The target is an archaeal winged helix-turn-helix domain-containing protein.

Target sequence (residues cited without a prefix): MAEELKDRILKFLEDKRGQKFNIRAISKELGISYATCLKWVEVLIAENKIKVEDYGNIKLVWVEENERPSGEN

Starting antibody Fv (heavy chain H:, light chain L:, each numbered sequentially): VH: QVQLQESGPGLVEPSGTLSLTCAVSGGSISDGDIWTWVRQTPGTGLEWIGEIWSLDKTDYNPSLKSRVTISVDKSKNQFSLKLSSVIAADTAAYYCAREPNGLVFYDYWGQGTLVTVSS VL: DIQMTQSPSSLSASVGDRVSITCRASQNINNVLNWYQQKPGKAPKLLINAASNLQSGVPSRVSGSGSGTDFTLTISSLQSEDFATYYCQQYADNPWTFGQGTKVEIK

In silico complex, binder last:
């Protein structure tokens, strides 16, 4: 339930590696409430799974490009 | 800077359709912003009606969703509200507003236009 | 829907007074709350976003605080231009809802 939403947010960002998104855009793309999206994005930031740039009234978040996939091939 | 101005008939018959247009000047309707309709009555206060972004993606207040359509005319730099099957409770001042993408507030509002549903 | 309840519905005050307006959400909304000011015949004007972030051009005598369900707008020394109606708005979930308003009137 709630953890599924965190995983959906992370998956969305991983599918778009290197692209920066604000919270409002993520919430609209995934069809989830703004507050839920913000909550799990902040958790993902705290877990060091995503990056953030804070411009005061707007936060941009993304997943960095990986140098090598862990699964190889 | 950016200015928004509502226009449309101020009187609508019961069961009719309320139809308003918001003209945007000093800027353009862009894919990044969210264009919003809000209404206000002394009794119910401010009520979010719905919004449109990316020219054609919409979200509506569930209490109104069966009766509301918001659309954009990019060539005229305008967006519109239609509310069908109106009743006396739809009498309100109607505002259009802009939410800059990612900011979650309305930085520019129209002056508002009163629409009365004659009973 | 998330209900937003403002208190008081109106108040009378003099220039120089400290006034506080409260807003309570029916559920936890963290800090995802805006405050607007509205003068007669005018559209609302944003004062504060995210509960406490003062907008550019808003005087420093205006401040916001709170998190969770209880929020406060404070005007530390009321000026003549502050007589208006104030609204909170949650943006945590659809539909975005407003408080009923607090009218600040001259005593």
């Amino acid at each position: 339930m709630a953890e599924e939403l965190k995983d959906r947010i992370l998956k969305f960002l991983e599918d778009k590696r290197g692209q920066k998104f604000n919270i409002r855009a993520i919430s609209k793309e995934l069809g989830i409430s703004y507050a839920t999206c913000l909550k799990w994005v902040e958790v993902l930031i705290a877990e060091n799974k995503i990056k953030v740039e804070d411009y005061g009234n707007i936060k941009l978040v993304w997943v960095e490009e990986n140098e090598r996939p862990s699964g190889e091939n | 800077q950016v200015q928004l101005q509502e226009s449309g008939p101020g009187l609508v018959e019961p069961s009719g359709t309320l139809s308003l247009t918001c003209a945007v000047s000093g800027g353009s309707i862009s894919d990044g912003d969210i264009w919003t309709w809000v209404r206000q009555t002394p009794g119910t206060g401010l009520e979010w009606i719905g919004e449109i972004w990316s020219l054609d993606k919409t979200d509506y207040n569930p209490s109104l969703k069966s009766r509301v359509t918001i659309s954009v005319d990019k060539s005229k730099n305008q967006f519109s509200l239609k509310l069908s099957s109106v009743i006396a409770a739809d009498t309100a001042a109607y505002y259009c507003a802009r939410e800059p993408n990612g900011l979650v507030f309305y930085d520019y509002w129209g002056q508002g236009t009163l629409v009365t549903v004659s009973s | 829907d998330i209900q937003m309840t403002q208190s008081p519905s109106s108040l009378s005050a003099s220039v120089g007074d400290r006034v506080s307006i409260t807003c309570r959400a029916s559920q936890n909304i963290n800090n995802v709350l805006n405050w607007y000011q509205q003068k007669p015949g005018k559209a609302p004007k944003l004062l504060i976003n995210a509960a406490s972030n003062l907008q550019s051009g808003v005087p420093s005598r205006v401040s916001g605080s709170g998190s969770g369900t209880d929020f406060t707008l404070t005007i530390s020394s009321l000026q003549s231009e502050d007589f208006a109606t104030y609204y909170c708005q949650q943006y945590a979930d659809n539909p975005w809802t407003f408080g009923q308003g607090t009218k600040v009137e001259i005593k």

All structures and outcomes here are computed, so they describe predicted binding rather than measurements.

Round 1 makes the changes H:L103→N + L:N53→D + L:D93→I. In the starting design, H:L103 in CDR-H3 rests against the target's loop residue N57, L:N53 in CDR-L2 grazes the same residue, and L:D93 in CDR-L3 lies against S33. The variant ranks far worse than the start and cannot be placed reliably on the target. Losing a nonpolar side chain by N57 or a polar one by S33 could be responsible.

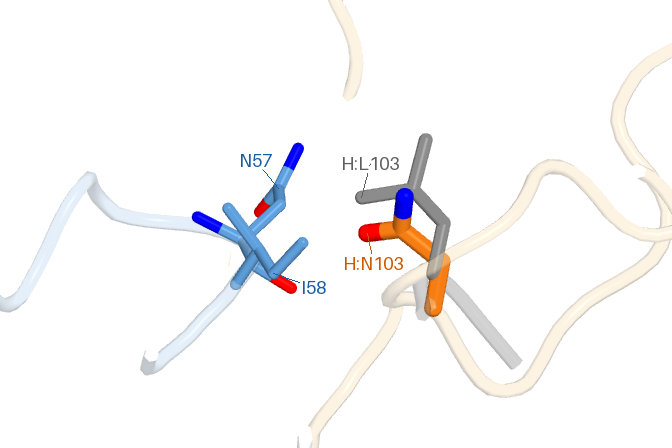
H:L103→N near N57 and I58, overlaid on the earlier pose, with the old side chain in gray, the new one in orange and target residues in blue. The close-ups each come from a single predicted structure, whose polar contacts are dashed; the text goes by what most predictions agree on, which may be fewer bonds.

Round 2 tries H:W53→G + L:A92→Y. The H:W53 ring in CDR-H2 lies against K28, while L:A92 in CDR-L3 forms backbone-to-backbone hydrogen bonds with Y34 and A35. The result is a poorer predicted binder, with an uncertain pose. Glycine removes the surface that supports the lysine, and tyrosine may crowd the close approach of the two backbones.

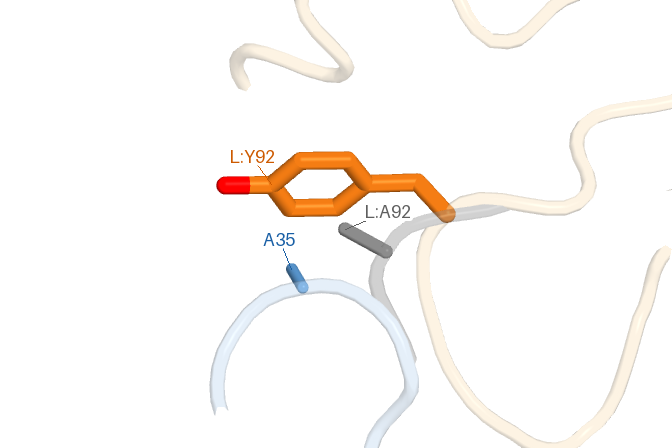
L:A92→Y beside target residue A35.

Round 3 combines H:G102→Y + H:F105→I + L:Y91→I. In CDR-H3, H:G102 brushes N22, R24, N57 and I58, and H:F105 brushes N57; in CDR-L3, L:Y91 leans on Y34. This design scores below the start, and its contacts cannot be read with confidence. A ring may be too large for the glycine's position, and isoleucine gives up the aromatic pairing with Y34.

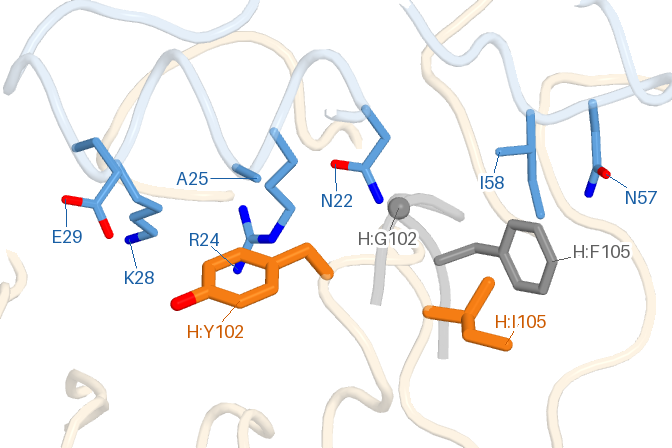
H:G102→Y and H:F105→I with N22, R24, A25, K28, E29, N57 and I58.

Round 4 introduces H:E99→Y + L:W96→E. Both original residues engage the target's helical R24, H:E99 through a salt bridge from CDR-H3 and L:W96 through its ring from CDR-L3. The modelled interaction gets much weaker, and no dependable pose emerges. Although the pair still offers an acid and an aromatic ring, the arginine probably needs them in their original places.

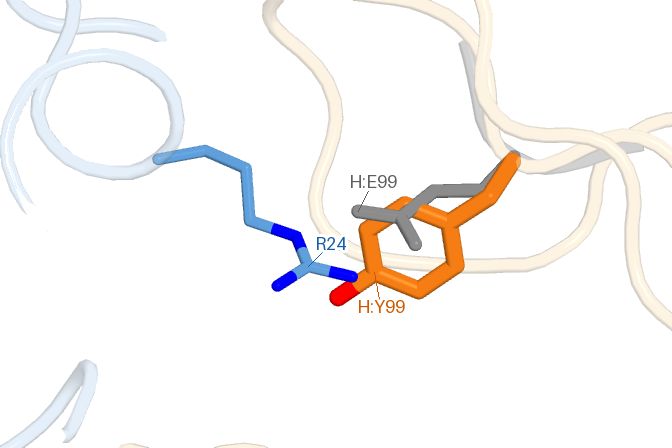
H:E99→Y next to R24, superposed on the earlier pose.

Round 5 tests H:W53→K + H:G102→L, replacing the tryptophan against K28 and the glycine that skims N22, R24, N57 and I58. The variant underperforms the start by a wide margin in silico, and its placement is unresolved. Lysine would bring a like charge toward K28, while leucine adds bulk where there may be little room.

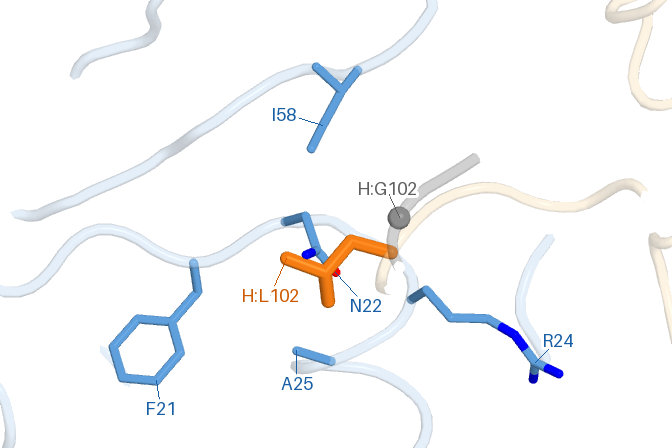
H:G102→L overlaid on the earlier pose, among F21, N22, R24, A25 and I58.

Round 6 makes the single change H:L103→I, at the leucine resting on N57. It ranks better than the start and becomes the best design so far. The isoleucine sits against I58 instead, so the gain plausibly comes from a hydrophobic contact with this neighbouring loop residue.

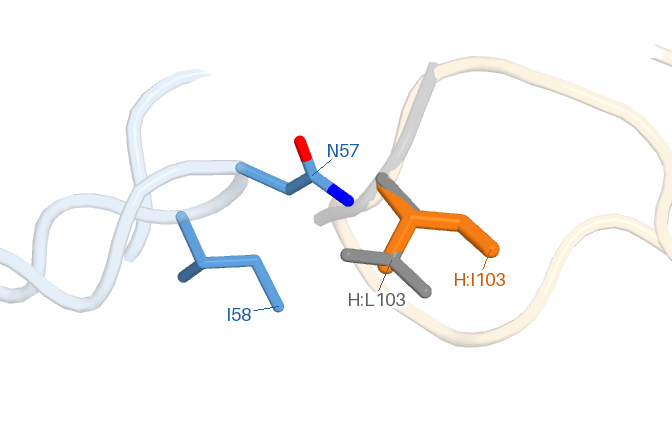
H:L103→I beside N57 and I58.

Round 7 applies L:Y91→F + L:D93→G to the CDR-L3 residues that meet Y34 and S33, respectively. The design scores far below the best design so far and has no trustworthy pose. Phenylalanine keeps the ring, so the loss may reflect the missing hydroxyl, the missing side chain at S33, or a loop loosened by glycine.

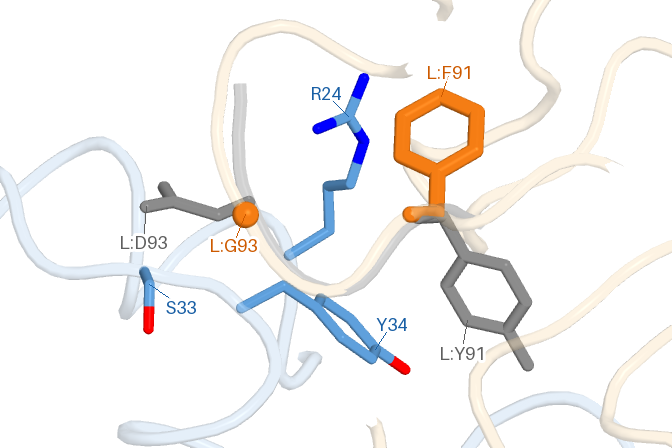
L:Y91→F and L:D93→G superposed on the earlier pose, with R24, S33 and Y34.

Round 8 pairs L:V32→L + L:N94→D. L:V32 in CDR-L1 contacts Y34, whereas L:N94 in CDR-L3 makes no consistent contact with the target. The modelled interaction gets much stronger, and both changes join H:I103 in the best design so far. The longer leucine covers A35 as well as Y34, and the aspartate forms a salt bridge with R24. Wider coverage of the helix and more negative charge near the arginine are both reasonable explanations, and this round cannot separate them.

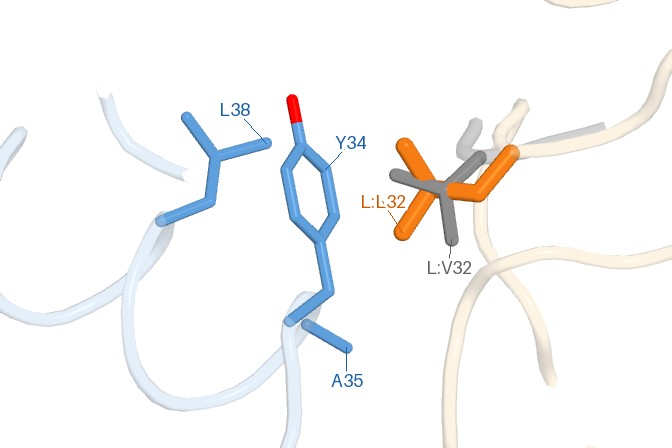
L:V32→L with Y34, A35 and L38.

Round 9 alters adjacent CDR-H3 residues with H:N101→R + H:G102→V. H:N101 makes a backbone hydrogen bond to N22, and H:G102 now lightly contacts N22 and R24. The variant is a much poorer predicted binder. Arginine keeps the hydrogen bond and valine gains a contact with I58, so the contacts alone do not explain the drop. Strain from replacing glycine, or added positive charge in the loop facing R24, may contribute.

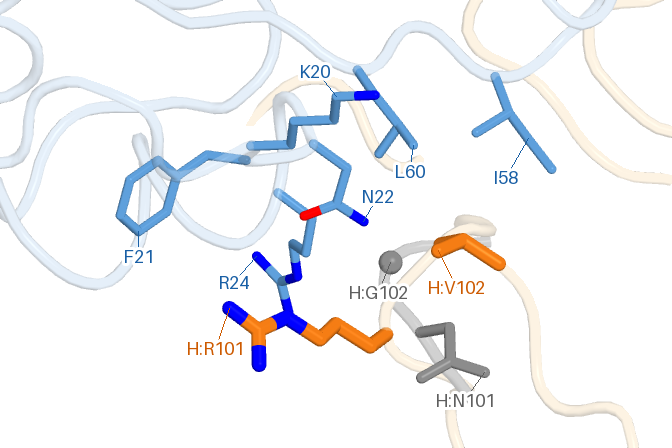
H:N101→R and H:G102→V with K20, F21, N22, R24, I58 and L60.

Round 10 tries H:G102→N + L:Y91→K, at the glycine near N22 and R24 and the tyrosine against Y34. It ranks far worse than the best design so far, and the model cannot settle how it sits. Even a modest polar side chain may fit poorly at H:102, though trading the aromatic partner of Y34 for a positive charge could equally account for the result.

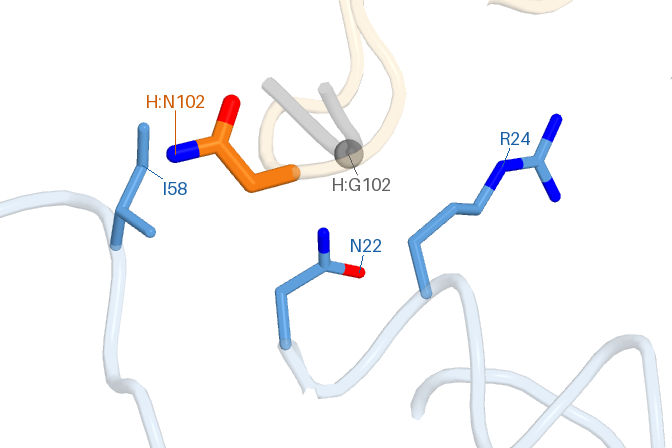
H:G102→N overlaid on the earlier pose, near N22, R24 and I58.

Round 11 makes the changes H:D59→W + L:L32→M + L:N53→T. H:D59 in CDR-H2 has a salt bridge with K28, L:L32 covers Y34 and A35, and L:N53 grazes N57. The variant ranks about level with the best design so far and is not carried forward. Tryptophan lies against K28 in place of the salt bridge, methionine extends to L38, and threonine has no consistent target contact. Elsewhere, H:W53 picks up R24 and A25, H:I103 picks up N57, and H:I34 loses R24. The added packing may roughly offset what is lost.

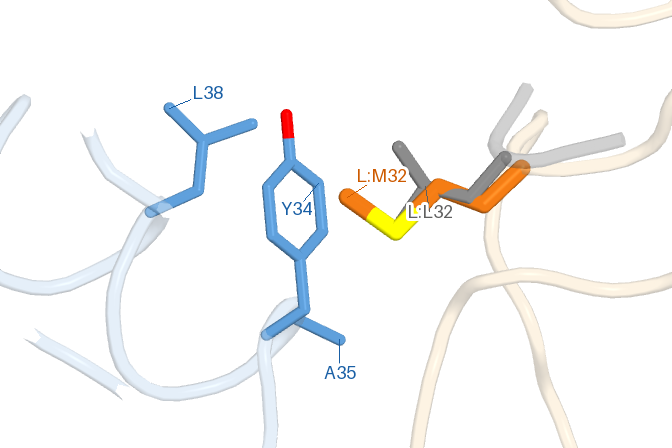
L:L32→M with Y34, A35 and L38.

Round 12 combines L:L32→I + L:N53→Q + L:Y91→K, replacing the leucine on Y34 and A35, the asparagine just reaching N57, and the tyrosine on Y34. In silico, this design underperforms heavily. Isoleucine and glutamine keep their predecessors' contacts, but the lysine lies close to R24 rather than against Y34. Repulsion between like charges, together with the lost ring, is the likeliest cause.

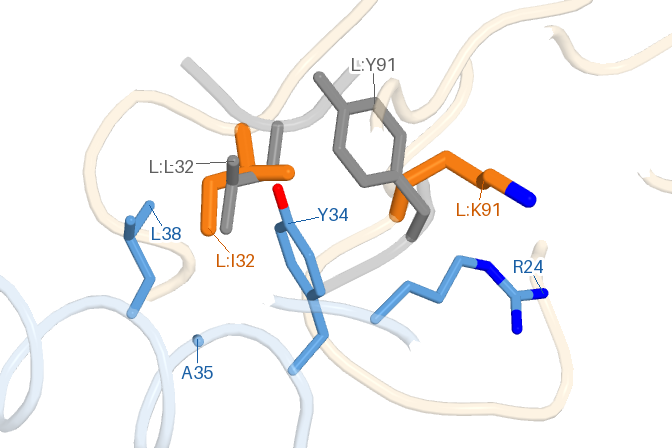
L:L32→I and L:Y91→K with R24, Y34, A35 and L38.

Round 13 introduces H:I103→L + H:F105→Y + L:D93→E. Beforehand, H:I103 contacts I58, H:F105 skims N57, and L:D93 lies against S33. The variant outperforms the best design so far in silico and replaces it, carrying all three changes forward. The restored leucine now spans both N57 and I58, the tyrosine makes no consistent target contact, and the glutamate hydrogen-bonds to S33. The acid's longer reach may help. Since leucine returns alongside other changes, the result does not overturn the advantage of isoleucine in round 6.

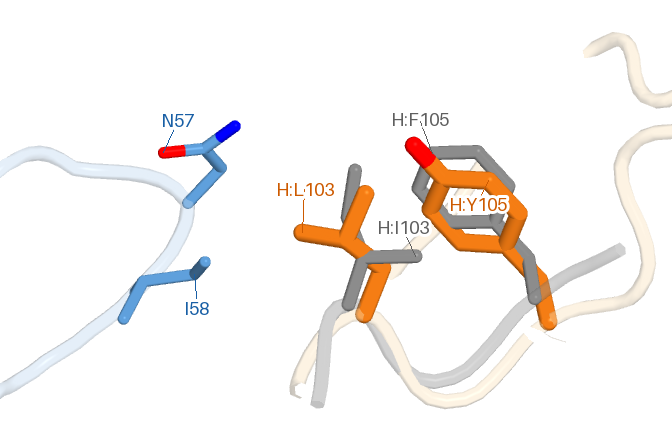
H:I103→L and H:F105→Y with N57 and I58.

Round 14 tests H:V104→F alone, at the CDR-H3 valine that touches both R24 and Y34. The modelled interaction gets far weaker, and the pose becomes uncertain. The space by these two large target side chains probably accommodates valine but not a phenyl ring.

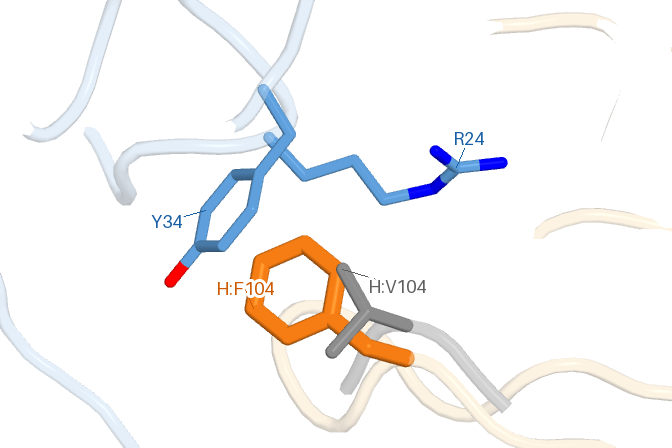
H:V104→F with R24 and Y34.

Round 15 tests L:L32→F alone, at the leucine covering Y34 and A35. It scores about the same as the best design so far, and leucine is retained. Phenylalanine keeps those contacts and reaches L38, as methionine does in round 11. This position appears to have room for larger hydrophobic residues, but reaching L38 brings no evident benefit.

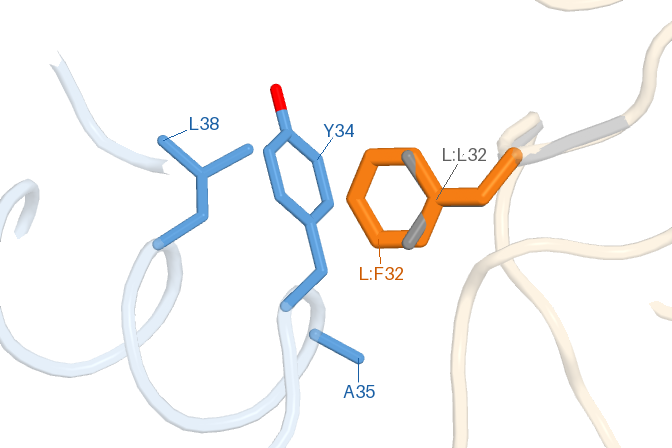
L:L32→F with Y34, A35 and L38.

Round 16 applies H:W53→E + H:G102→E + L:Y91→S. H:W53 now lies along both K28 and E29, H:G102 brushes N22, R24 and I58, and L:Y91 leans on Y34. The result is a far poorer predicted binder with no reliable placement. Acids might seem suited to K28 and R24, but these changes also remove two aromatic surfaces, fill the glycine position and risk repelling E29.

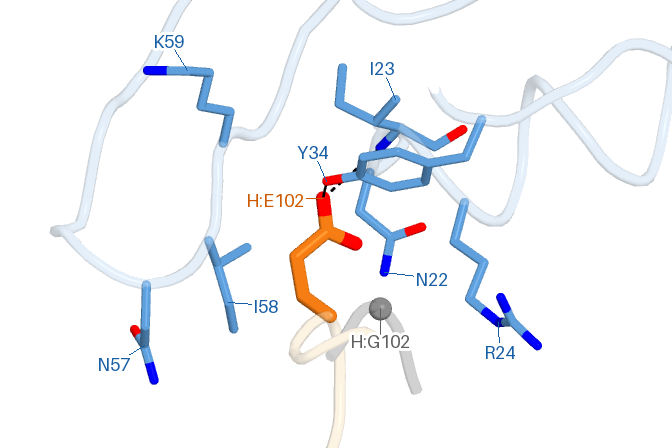
H:G102→E among N22, I23, R24, Y34, N57, I58 and K59.

Round 17 makes the single change H:V104→W, again at the valine contacting R24 and Y34. The variant scores far below the best design so far, and its position on the target is unclear. Together with round 14, this suggests a tight site that excludes bulky aromatic side chains.

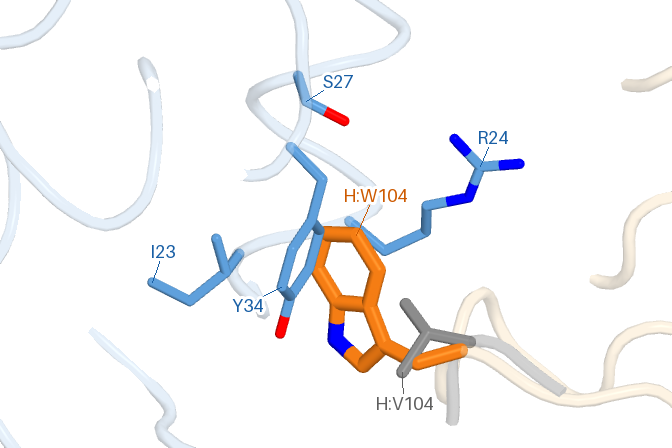
H:V104→W superposed on the earlier pose, with I23, R24, S27 and Y34.

Round 18 combines L:N30→E + L:D94→N + L:W96→Y. L:N30 in CDR-L1 has no consistent target contact, and L:W96 rests against R24. L:D94 now only grazes I32 and S33, without the salt bridge seen in round 8. The design ranks much worse. Glutamate just reaches L38, asparagine has no stable target contact, and tyrosine both lies against R24 and hydrogen-bonds to it. Across the interface, H:I34 loses K28, H:W53 loses E29, and the salt bridge from H:K57 to E29 disappears. The smaller ring or the lost charge at L:94 may shift the binder enough to loosen these heavy-chain contacts.

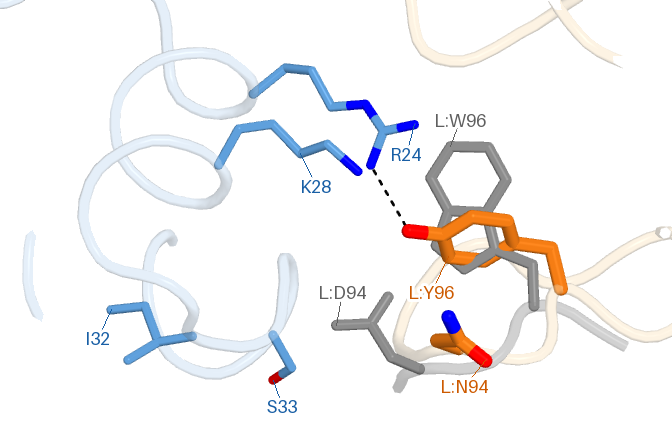
L:W96→Y and L:D94→N with R24, K28, I32 and S33.

The best design overall comes from round 13. It carries H:F105→Y + L:V32→L + L:D93→E + L:N94→D, with H:103 back at its original leucine. It ranks far better than the start, and its interface is modelled with confidence.

Final sequence: VH: QVQLQESGPGLVEPSGTLSLTCAVSGGSISDGDIWTWVRQTPGTGLEWIGEIWSLDKTDYNPSLKSRVTISVDKSKNQFSLKLSSVIAADTAAYYCAREPNGLVYYDYWGQGTLVTVSS VL: DIQMTQSPSSLSASVGDRVSITCRASQNINNLLNWYQQKPGKAPKLLINAASNLQSGVPSRVSGSGSGTDFTLTISSLQSEDFATYYCQQYAEDPWTFGQGTKVEIK

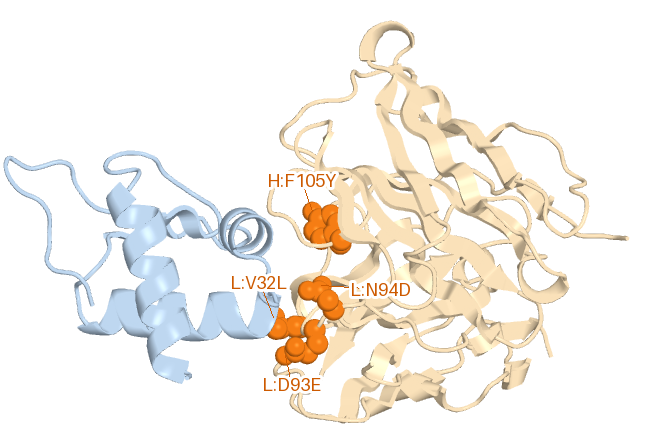
The whole final complex, with the target in pale blue, the binder in pale orange and side chains that differ from the start as orange spheres.

Against this target, the predictions favor a binder that surrounds R24 with acidic and nonpolar side chains: H:E51 and H:E99 supply salt bridges, while H:I34, H:V104 and L:W96 enclose it. Further along that helix, K28 takes the acids H:E51 and H:D59, E29 takes the base H:K57, and the H:W53 ring lies across both.

At Y34 and A35, the predictions favor tyrosine at L:91, a compact valine at H:104, the backbone hydrogen bond from L:A92, and a hydrophobic residue at L:32, where leucine is sufficient. The target's loops are served by hydrogen bonds from L:E93 to S33 and from H:N101 to N22, and by leucine or isoleucine at H:103 against N57 and I58. Aspartate at L:94 accompanies the largest gain, although its bridge to R24 does not persist.

The clearest thing to avoid is a bulky aromatic at H:104, which fares much worse in silico even as a lone change. The predictions also disfavor positive charge near R24, and every variant that replaces H:G102, H:W53 or L:Y91 ranks worse, although each of those includes other changes that may share the responsibility.